# A nanobody against a SUF Fe-S cluster assembly protein

The target is a bacterial protein of the SUF system, which assembles iron-sulfur clusters. The sequence used here may be a single domain of it.

Target sequence: MENKEENSTTYLQLESEILKVIKEVFDPEIPVNVYDLGLIYEIDVDDYNNVDIKMTLTAPNCPVADSMPNEVKEKVKAVEGVNNVNIEMVFDPPWSASMMSEEAKLVLGYL

The site combines a loop at target P28 to P31, loop residue T58, and the short helices and loops from W95 to the C-terminal end.

Starting nanobody (VHH): EVQLVESGGGLVQPGGSLRLSCTTSTSLGAIFLMGWYRQAPGKQRELVASIIGNGTTNYADSMKGRFTISRDNARNTVFLEMNNLTTEDTAVYYCNAKLLGEYGGVEDYWGQGTQVTVSS

Folding the sequences together gives this model.
Amino acid sequence: MENKEENSTTYLQLESEILKVIKEVFDPEIPVNVYDLGLIYEIDVDDYNNVDIKMTLTAPNCPVADSMPNEVKEKVKAVEGVNNVNIEMVFDPPWSASMMSEEAKLVLGYL
Amino acid sequence: EVQLVESGGGLVQPGGSLRLSCTTSTSLGAIFLMGWYRQAPGKQRELVASIIGNGTTNYADSMKGRFTISRDNARNTVFLEMNNLTTEDTAVYYCNAKLLGEYGGVEDYWGQGTQVTVSS
């Protein structure tokens, strides 16, 4: 039974597909996807393809931000092979602009 | 402290056009995100359009390509060009500026608003 390479490739493919769909979710006000904006603190995929995501908001009291975690959950749940998805909203550490990717910083003019 | 002054609102007939202006007291280059929001009576304030430093724009789906946000860095001014207006566009329109605070969090600044009324 030589499935080690196939399991590694399948895990990498699953993680890659999860990242692709997360990058399709945009902040409702800022035209940058939630991953490049630095809102995703942790993505954990277990041996049963359950996905746990820790994420935050740029502003903890923004009323339009409630739909964004739901969109992340639904997009990740739709990935073939994903079992369960759990979103944990975290606010420690608070989000800051330093958490953005270099591409997002350049696009937003933050540097 | 950033001050925002909106202008260009008024009464217009259905199908008409208006151009709103928002002049800021600070350089647009220092502002993380500029946006236009609107609030009709009895409704929640909603995003209309936003623009970032490199000129990339975002629009609420409901604007259906009728509205255009733009910026003039030399005049510290952001515009909202509104075309093919309907009575459903009647609202107070607010300019918003988002700046990054000392620790990198977002600080919001709002104008006083300008009334747009679409009526025959």

Both chains are numbered sequentially, without an antibody numbering scheme. All structures and binding outcomes here come from evaluating computer models of the interface, and none is measured. Each variant carries one edit to the parent, the best design so far. The starting design has no reliably modelled pose.

## The CDR3 and CDR1 loops

Does L100A, in the binder's CDR3, retain, exceed or fall short of the parent's predicted binding?

Result: It falls short. Alanine removes most of leucine's greasy side chain, but neither design docks reliably, so no contact can explain the loss.

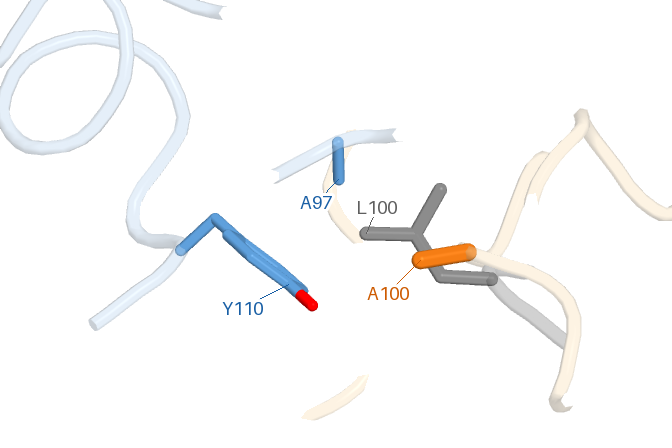
L100A near target A97 and Y110, with the old side chain gray, the new one orange and target residues blue. In every panel, a dashed line is a polar contact in that particular model; only those that persist from model to model count as bonds in the text.

Does L100Q weaken or strengthen the modelled grip?

Result: It weakens it. Glutamine brings a polar amide, and the pose remains uncertain. Both losses suggest that this position prefers hydrophobic bulk.

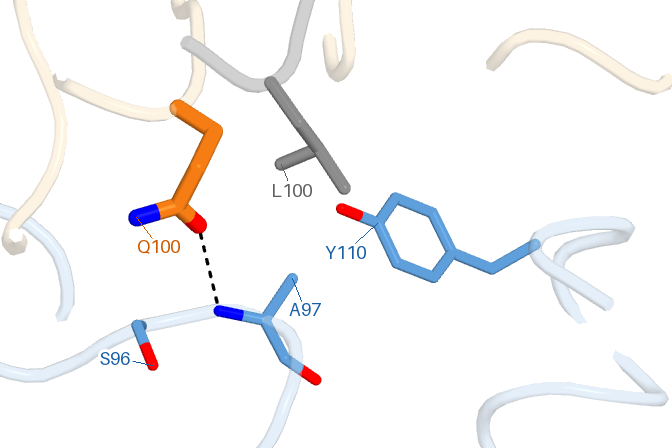
L100Q with target S96, A97 and Y110.

Does L33Y, in CDR1, undermine the parent's predicted binding?

Result: No, it builds on it. A credible pose emerges, with binder Y33 resting against target E29. The broad ring may support the glutamate's carbon stem better than leucine can, while tolerating its polar end. L33Y is carried forward.

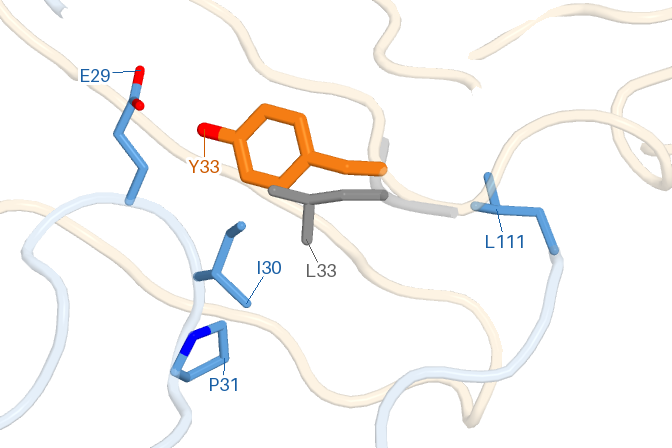
L33Y with target E29, I30, P31 and L111.

## The CDR2 face

Does I52W retain, exceed or fall short of the parent's computed binding?

Result: It falls short. Binder I52 nestles against target P31, V107 and L108, a nonpolar patch suited to its branched side chain. Tryptophan leaves the pose uncertain, probably because it is too large for the space.

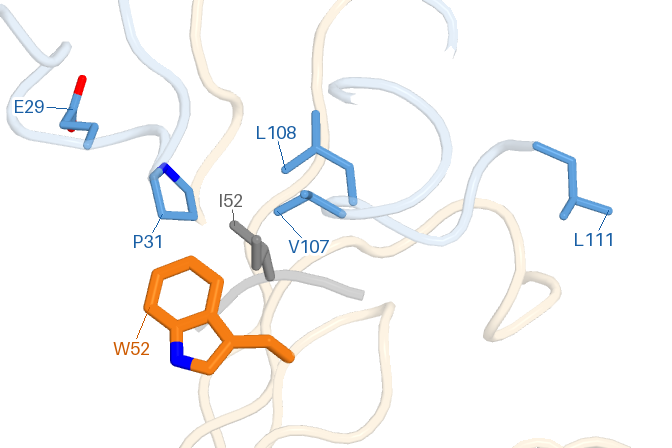
I52W with target E29, P31, V107, L108 and L111.

Is G53W predicted to loosen or tighten the binder's hold?

Result: It loosens it. Binder G53 forms a backbone-to-backbone hydrogen bond with target L108, and the variant has no dependable pose. The large indole may not fit this parent's close approach to the target.

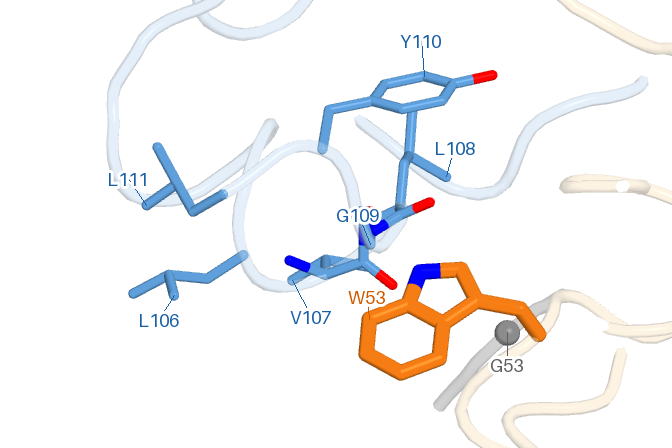
G53W beside target L106 through L111.

Does S50L undermine the parent's modelled binding?

Result: Yes, it does. Binder S50 only grazes target E29, yet leucine makes the docking unreliable. A small hydroxyl plausibly suits this acidic neighbour better than a bulky hydrocarbon.

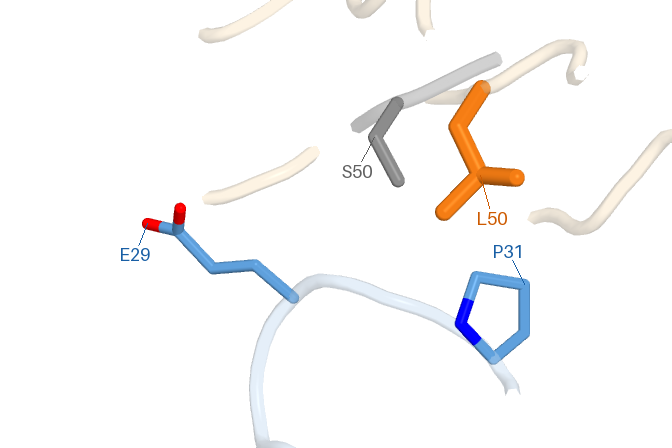
S50L with target E29 and P31.

## The loops around the target's C-terminal segment

Does L100F retain, exceed or fall short of the parent's predicted binding?

Result: It exceeds it by a wide margin. Binder L100 lies against target A97 alone, whereas phenylalanine also reaches target M100, L108 and Y110. The ring appears to fill a hydrophobic hollow that leucine only enters.

Elsewhere, binder I31 loses its backbone hydrogen bond to target L111, binder M34 leaves that same residue, and binder F32 leaves target Y110. The new packing seems to outweigh these losses. L100F joins L33Y in the parent.

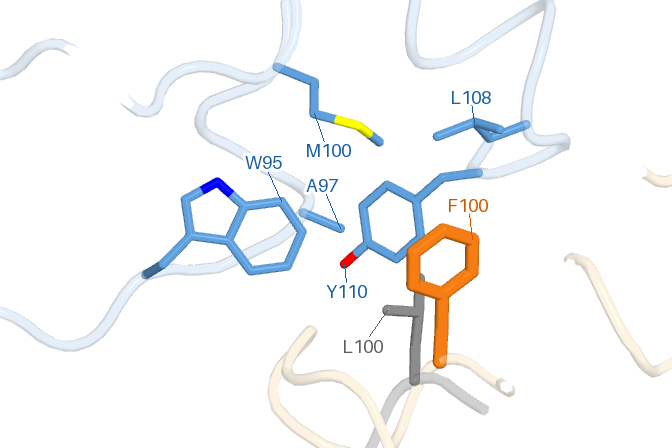
L100F with target W95, A97, M100, L108 and Y110.

Does N54D, in CDR2, weaken or strengthen the computed grip?

Result: It weakens it greatly. Binder N54 just brushes target V107, while aspartate packs against it and adds a hydrogen bond between the backbones. These gains do not explain the loss. One possibility is the cost of placing a negative charge beside a nonpolar patch on an acidic target.

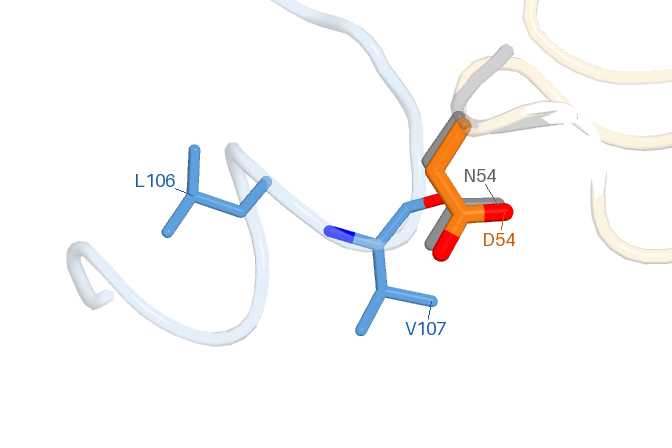
N54D with target L106 and V107, the old binder overlaid on the new pose.

Does F32M, in CDR1, undermine the parent's predicted binding?

Result: Yes, severely. Binder F32 touches both target I30 and L108, linking the two sides of the site. Methionine keeps L108 but trades I30 for Y110. Binder I52 and N54 gain contacts with target V107, including a backbone hydrogen bond from N54, but these apparently cannot replace the rigid aromatic bridge.

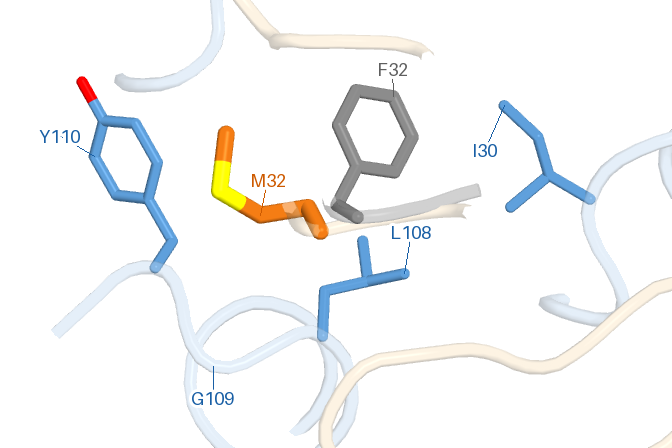
F32M with target I30, L108, G109 and Y110.

Does G104S, in CDR3, retain, exceed or fall short of the parent's modelled binding?

Result: It falls far short. The backbone of binder G104 hydrogen-bonds to that of target A97, while serine makes no lasting contact. Glycine permits close approaches and unusual backbone angles, and this bond may need either.

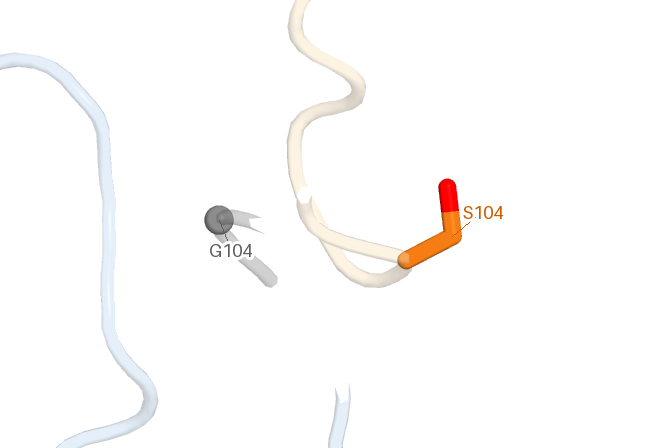
G104S, with the old binder overlaid on the new pose and no target residue near enough to draw.

Is F100D expected to weaken or strengthen the grip?

Result: It weakens it sharply. Aspartate offers a hydrogen bond to target Y110 but gives up the ring's hydrophobic packing, and the pose shifts. The contacts that binder I31, F32 and M34 lost with L100F return. Meanwhile, binder F32 leaves target I30 and binder G104 loses its bond to target A97. The ring thus seems to position the surrounding loops too.

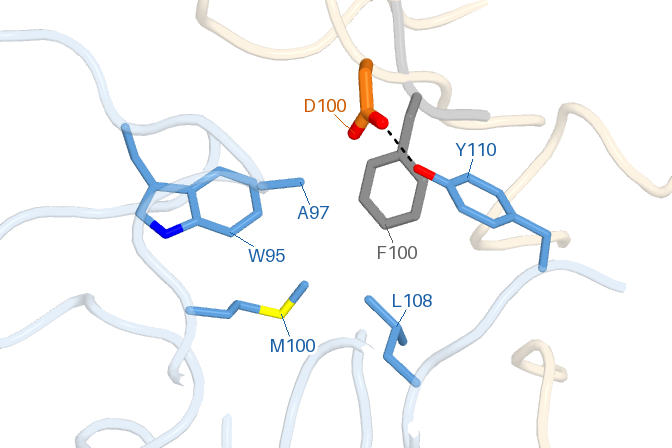
F100D with target W95, A97, M100, L108 and Y110.

## The CDR2 edge and the CDR1 and CDR3 contacts

Does N58Y, in CDR2, undermine the parent's predicted binding?

Result: No, it keeps pace. Binder N58 skims target P28 and E29, and tyrosine finds no stable contact, so little seems to be lost or gained. The parent keeps N58.

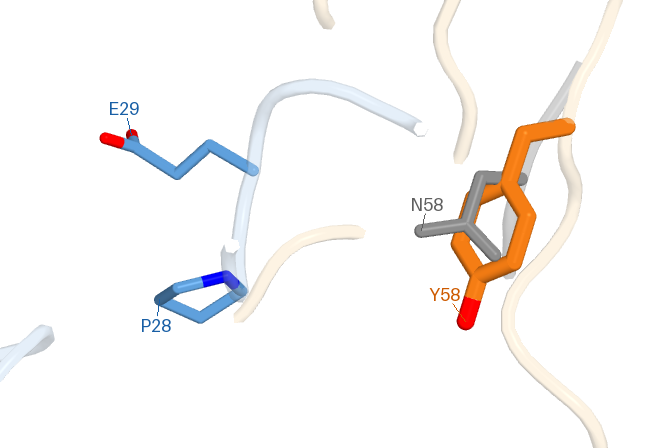
N58Y with target P28 and E29.

Does G104F retain, exceed or fall short of the parent's computed binding?

Result: It falls far short. The backbone bond to target A97 disappears, and the ring finds no steady partner in return. Binder N54 gains packing and a backbone bond with target V107, without rescuing the variant.

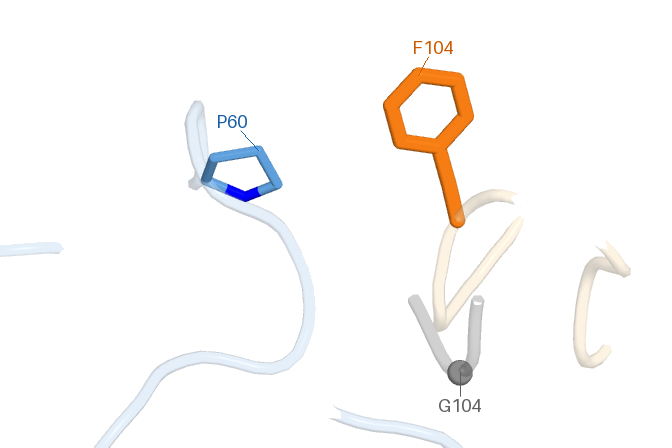
G104F with target P60, the old binder overlaid on the new pose.

Does G104L loosen or tighten the modelled hold?

Result: It loosens it greatly. The parent's bond to target A97 gives way to an unreliable pose. Small polar, aromatic and aliphatic replacements all lose here, which points to a need for glycine itself.

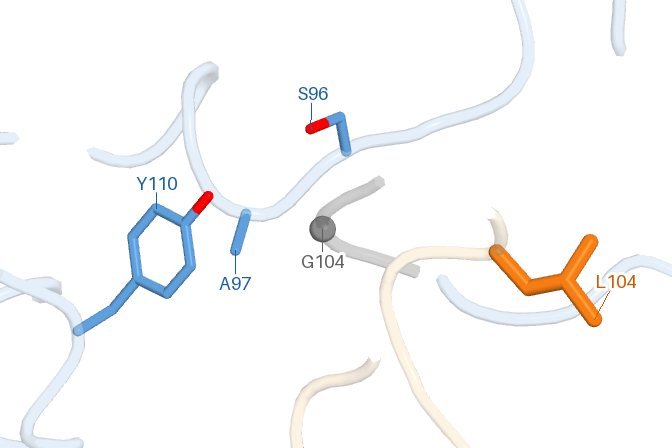
G104L with target S96, A97 and Y110, the variant overlaid on the parent's pose.

Does F32V undermine the parent's predicted binding?

Result: Yes, by a large margin, and the variant cannot be placed reliably. Valine is hydrophobic but probably too short to span target I30 and L108. Together with F32M, this suggests that shape and reach matter as well as greasiness.

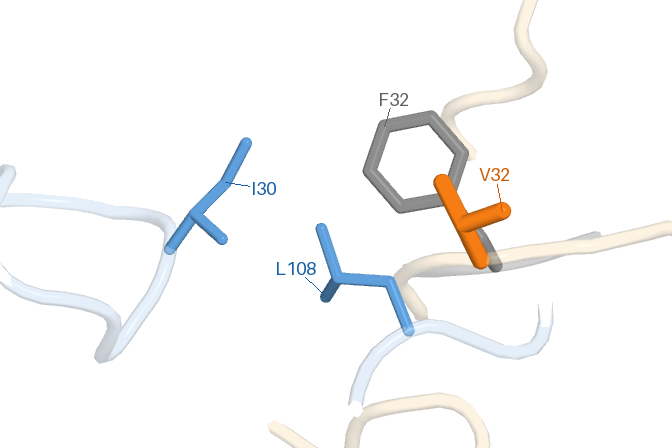
F32V with target I30 and L108.

Does F100S retain, exceed or fall short of the parent's modelled binding?

Result: It falls far short. The ring's packing against target A97, M100, L108 and Y110 goes, and no trustworthy pose remains. Serine is uncharged, so the loss with aspartate is unlikely to reflect charge alone. The hollow seems to need filling.

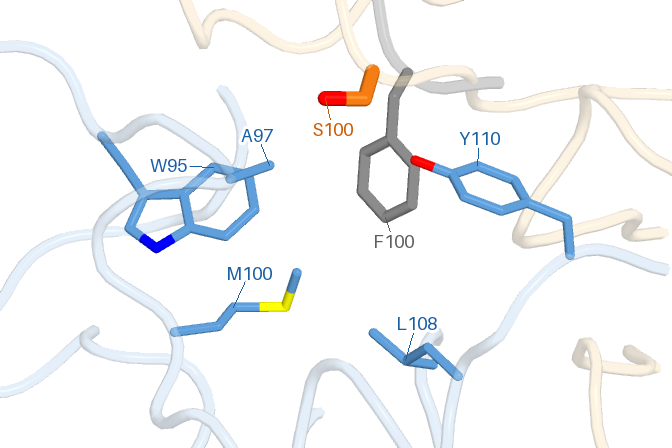
F100S with target W95, A97, M100, L108 and Y110.

## CDR2 beside target E29 and V107

Does N58D weaken or strengthen the predicted grip?

Result: It weakens it greatly. The light contact with target P28 and E29 vanishes and the pose shifts. Binder Y33 leaves target E29 and I30, and framework residue Y37 loses its hydrogen bond to E29. New contacts from binder N54 to target V107 and from binder F100 to target W95 do not compensate. Since neutral tyrosine is tolerated here, repulsion between aspartate and E29 is a likely cause.

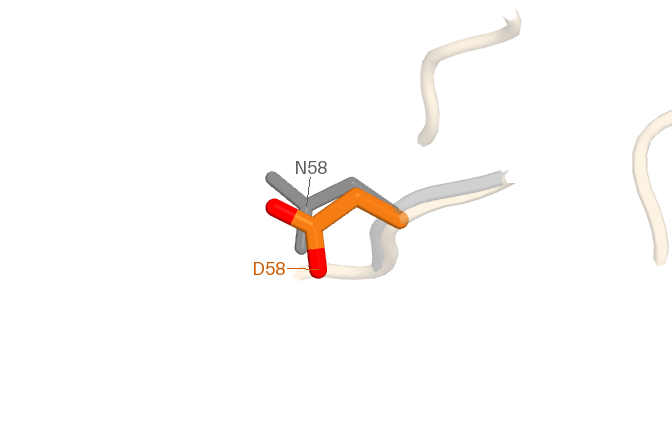
N58D, with the old binder overlaid on the new pose and no target residue near enough to draw.

Does G53F undermine the parent's computed binding?

Result: No, it builds on it. In this parent, binder G53 has no steady contact, whereas phenylalanine lies across target V107, L108 and G109, covering a nonpolar surface. Binder N54 gains packing and a backbone bond with V107, and binder N58 settles against target P31.

The N54 contacts also appear in much poorer variants, so the ring's own packing is the likelier source of the gain. G53W loses on an earlier parent, where the glycine bonds to L108, so either ring size or the changed setting could explain the contrast. G53F is carried forward.

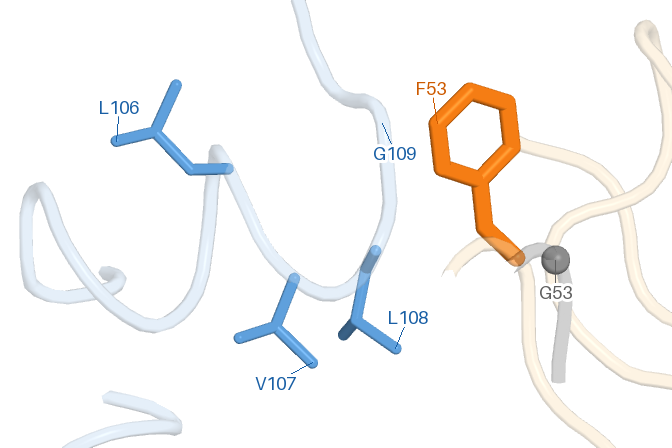
G53F with target L106, V107, L108 and G109.

## What this target wants

The best design combines L33Y, G53F and L100F. It has a confidently modelled interface and is predicted to bind far better than the start.

Final sequence: EVQLVESGGGLVQPGGSLRLSCTTSTSLGAIFYMGWYRQAPGKQRELVASIIFNGTTNYADSMKGRFTISRDNARNTVFLEMNNLTTEDTAVYYCNAKLFGEYGGVEDYWGQGTQVTVSS

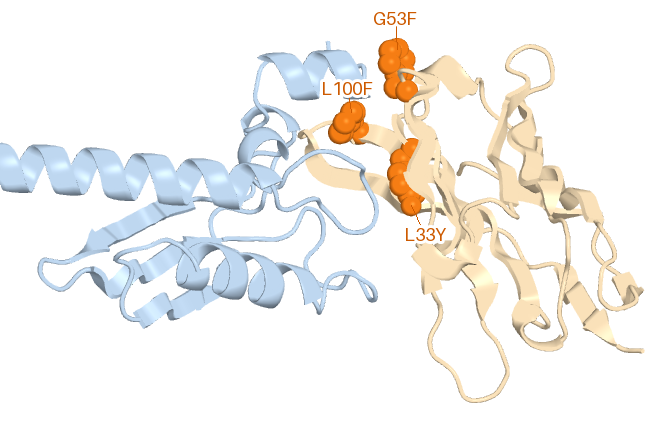
The whole final complex, with the target pale blue, the binder pale orange and side chains that differ from the start as orange spheres.

The predictions favor aromatic cover for the target's nonpolar surface. Binder F100 fills the hollow lined by target A97, M100, L108 and Y110, binder F32 bridges target I30 and L108, and binder F53 covers target V107 to G109. The more compact binder I52 fits against target P31 and L108.

Around target E29, they favor polar or positive partners. Binder Y33 packs against it and I30, binder S50 hydrogen-bonds to its backbone, binder Y37 hydrogen-bonds to it, and binder K98 forms a salt bridge. In CDR3, they favor glycine at 104 for the backbone bond to target A97. Nearby, binder Y103 makes a backbone hydrogen bond to target S96, and binder V106 rests on target W95. Positions 37, 98, 103 and 106 are never edited, so their value is inferred from the model alone.

The predictions argue against aspartate at binder positions 54, 58 and 100, small or polar residues at 100, and methionine or valine at 32. They also disfavor extra bulk at 50 and 52, tryptophan at 53 in the setting tried, and every tested side chain at 104.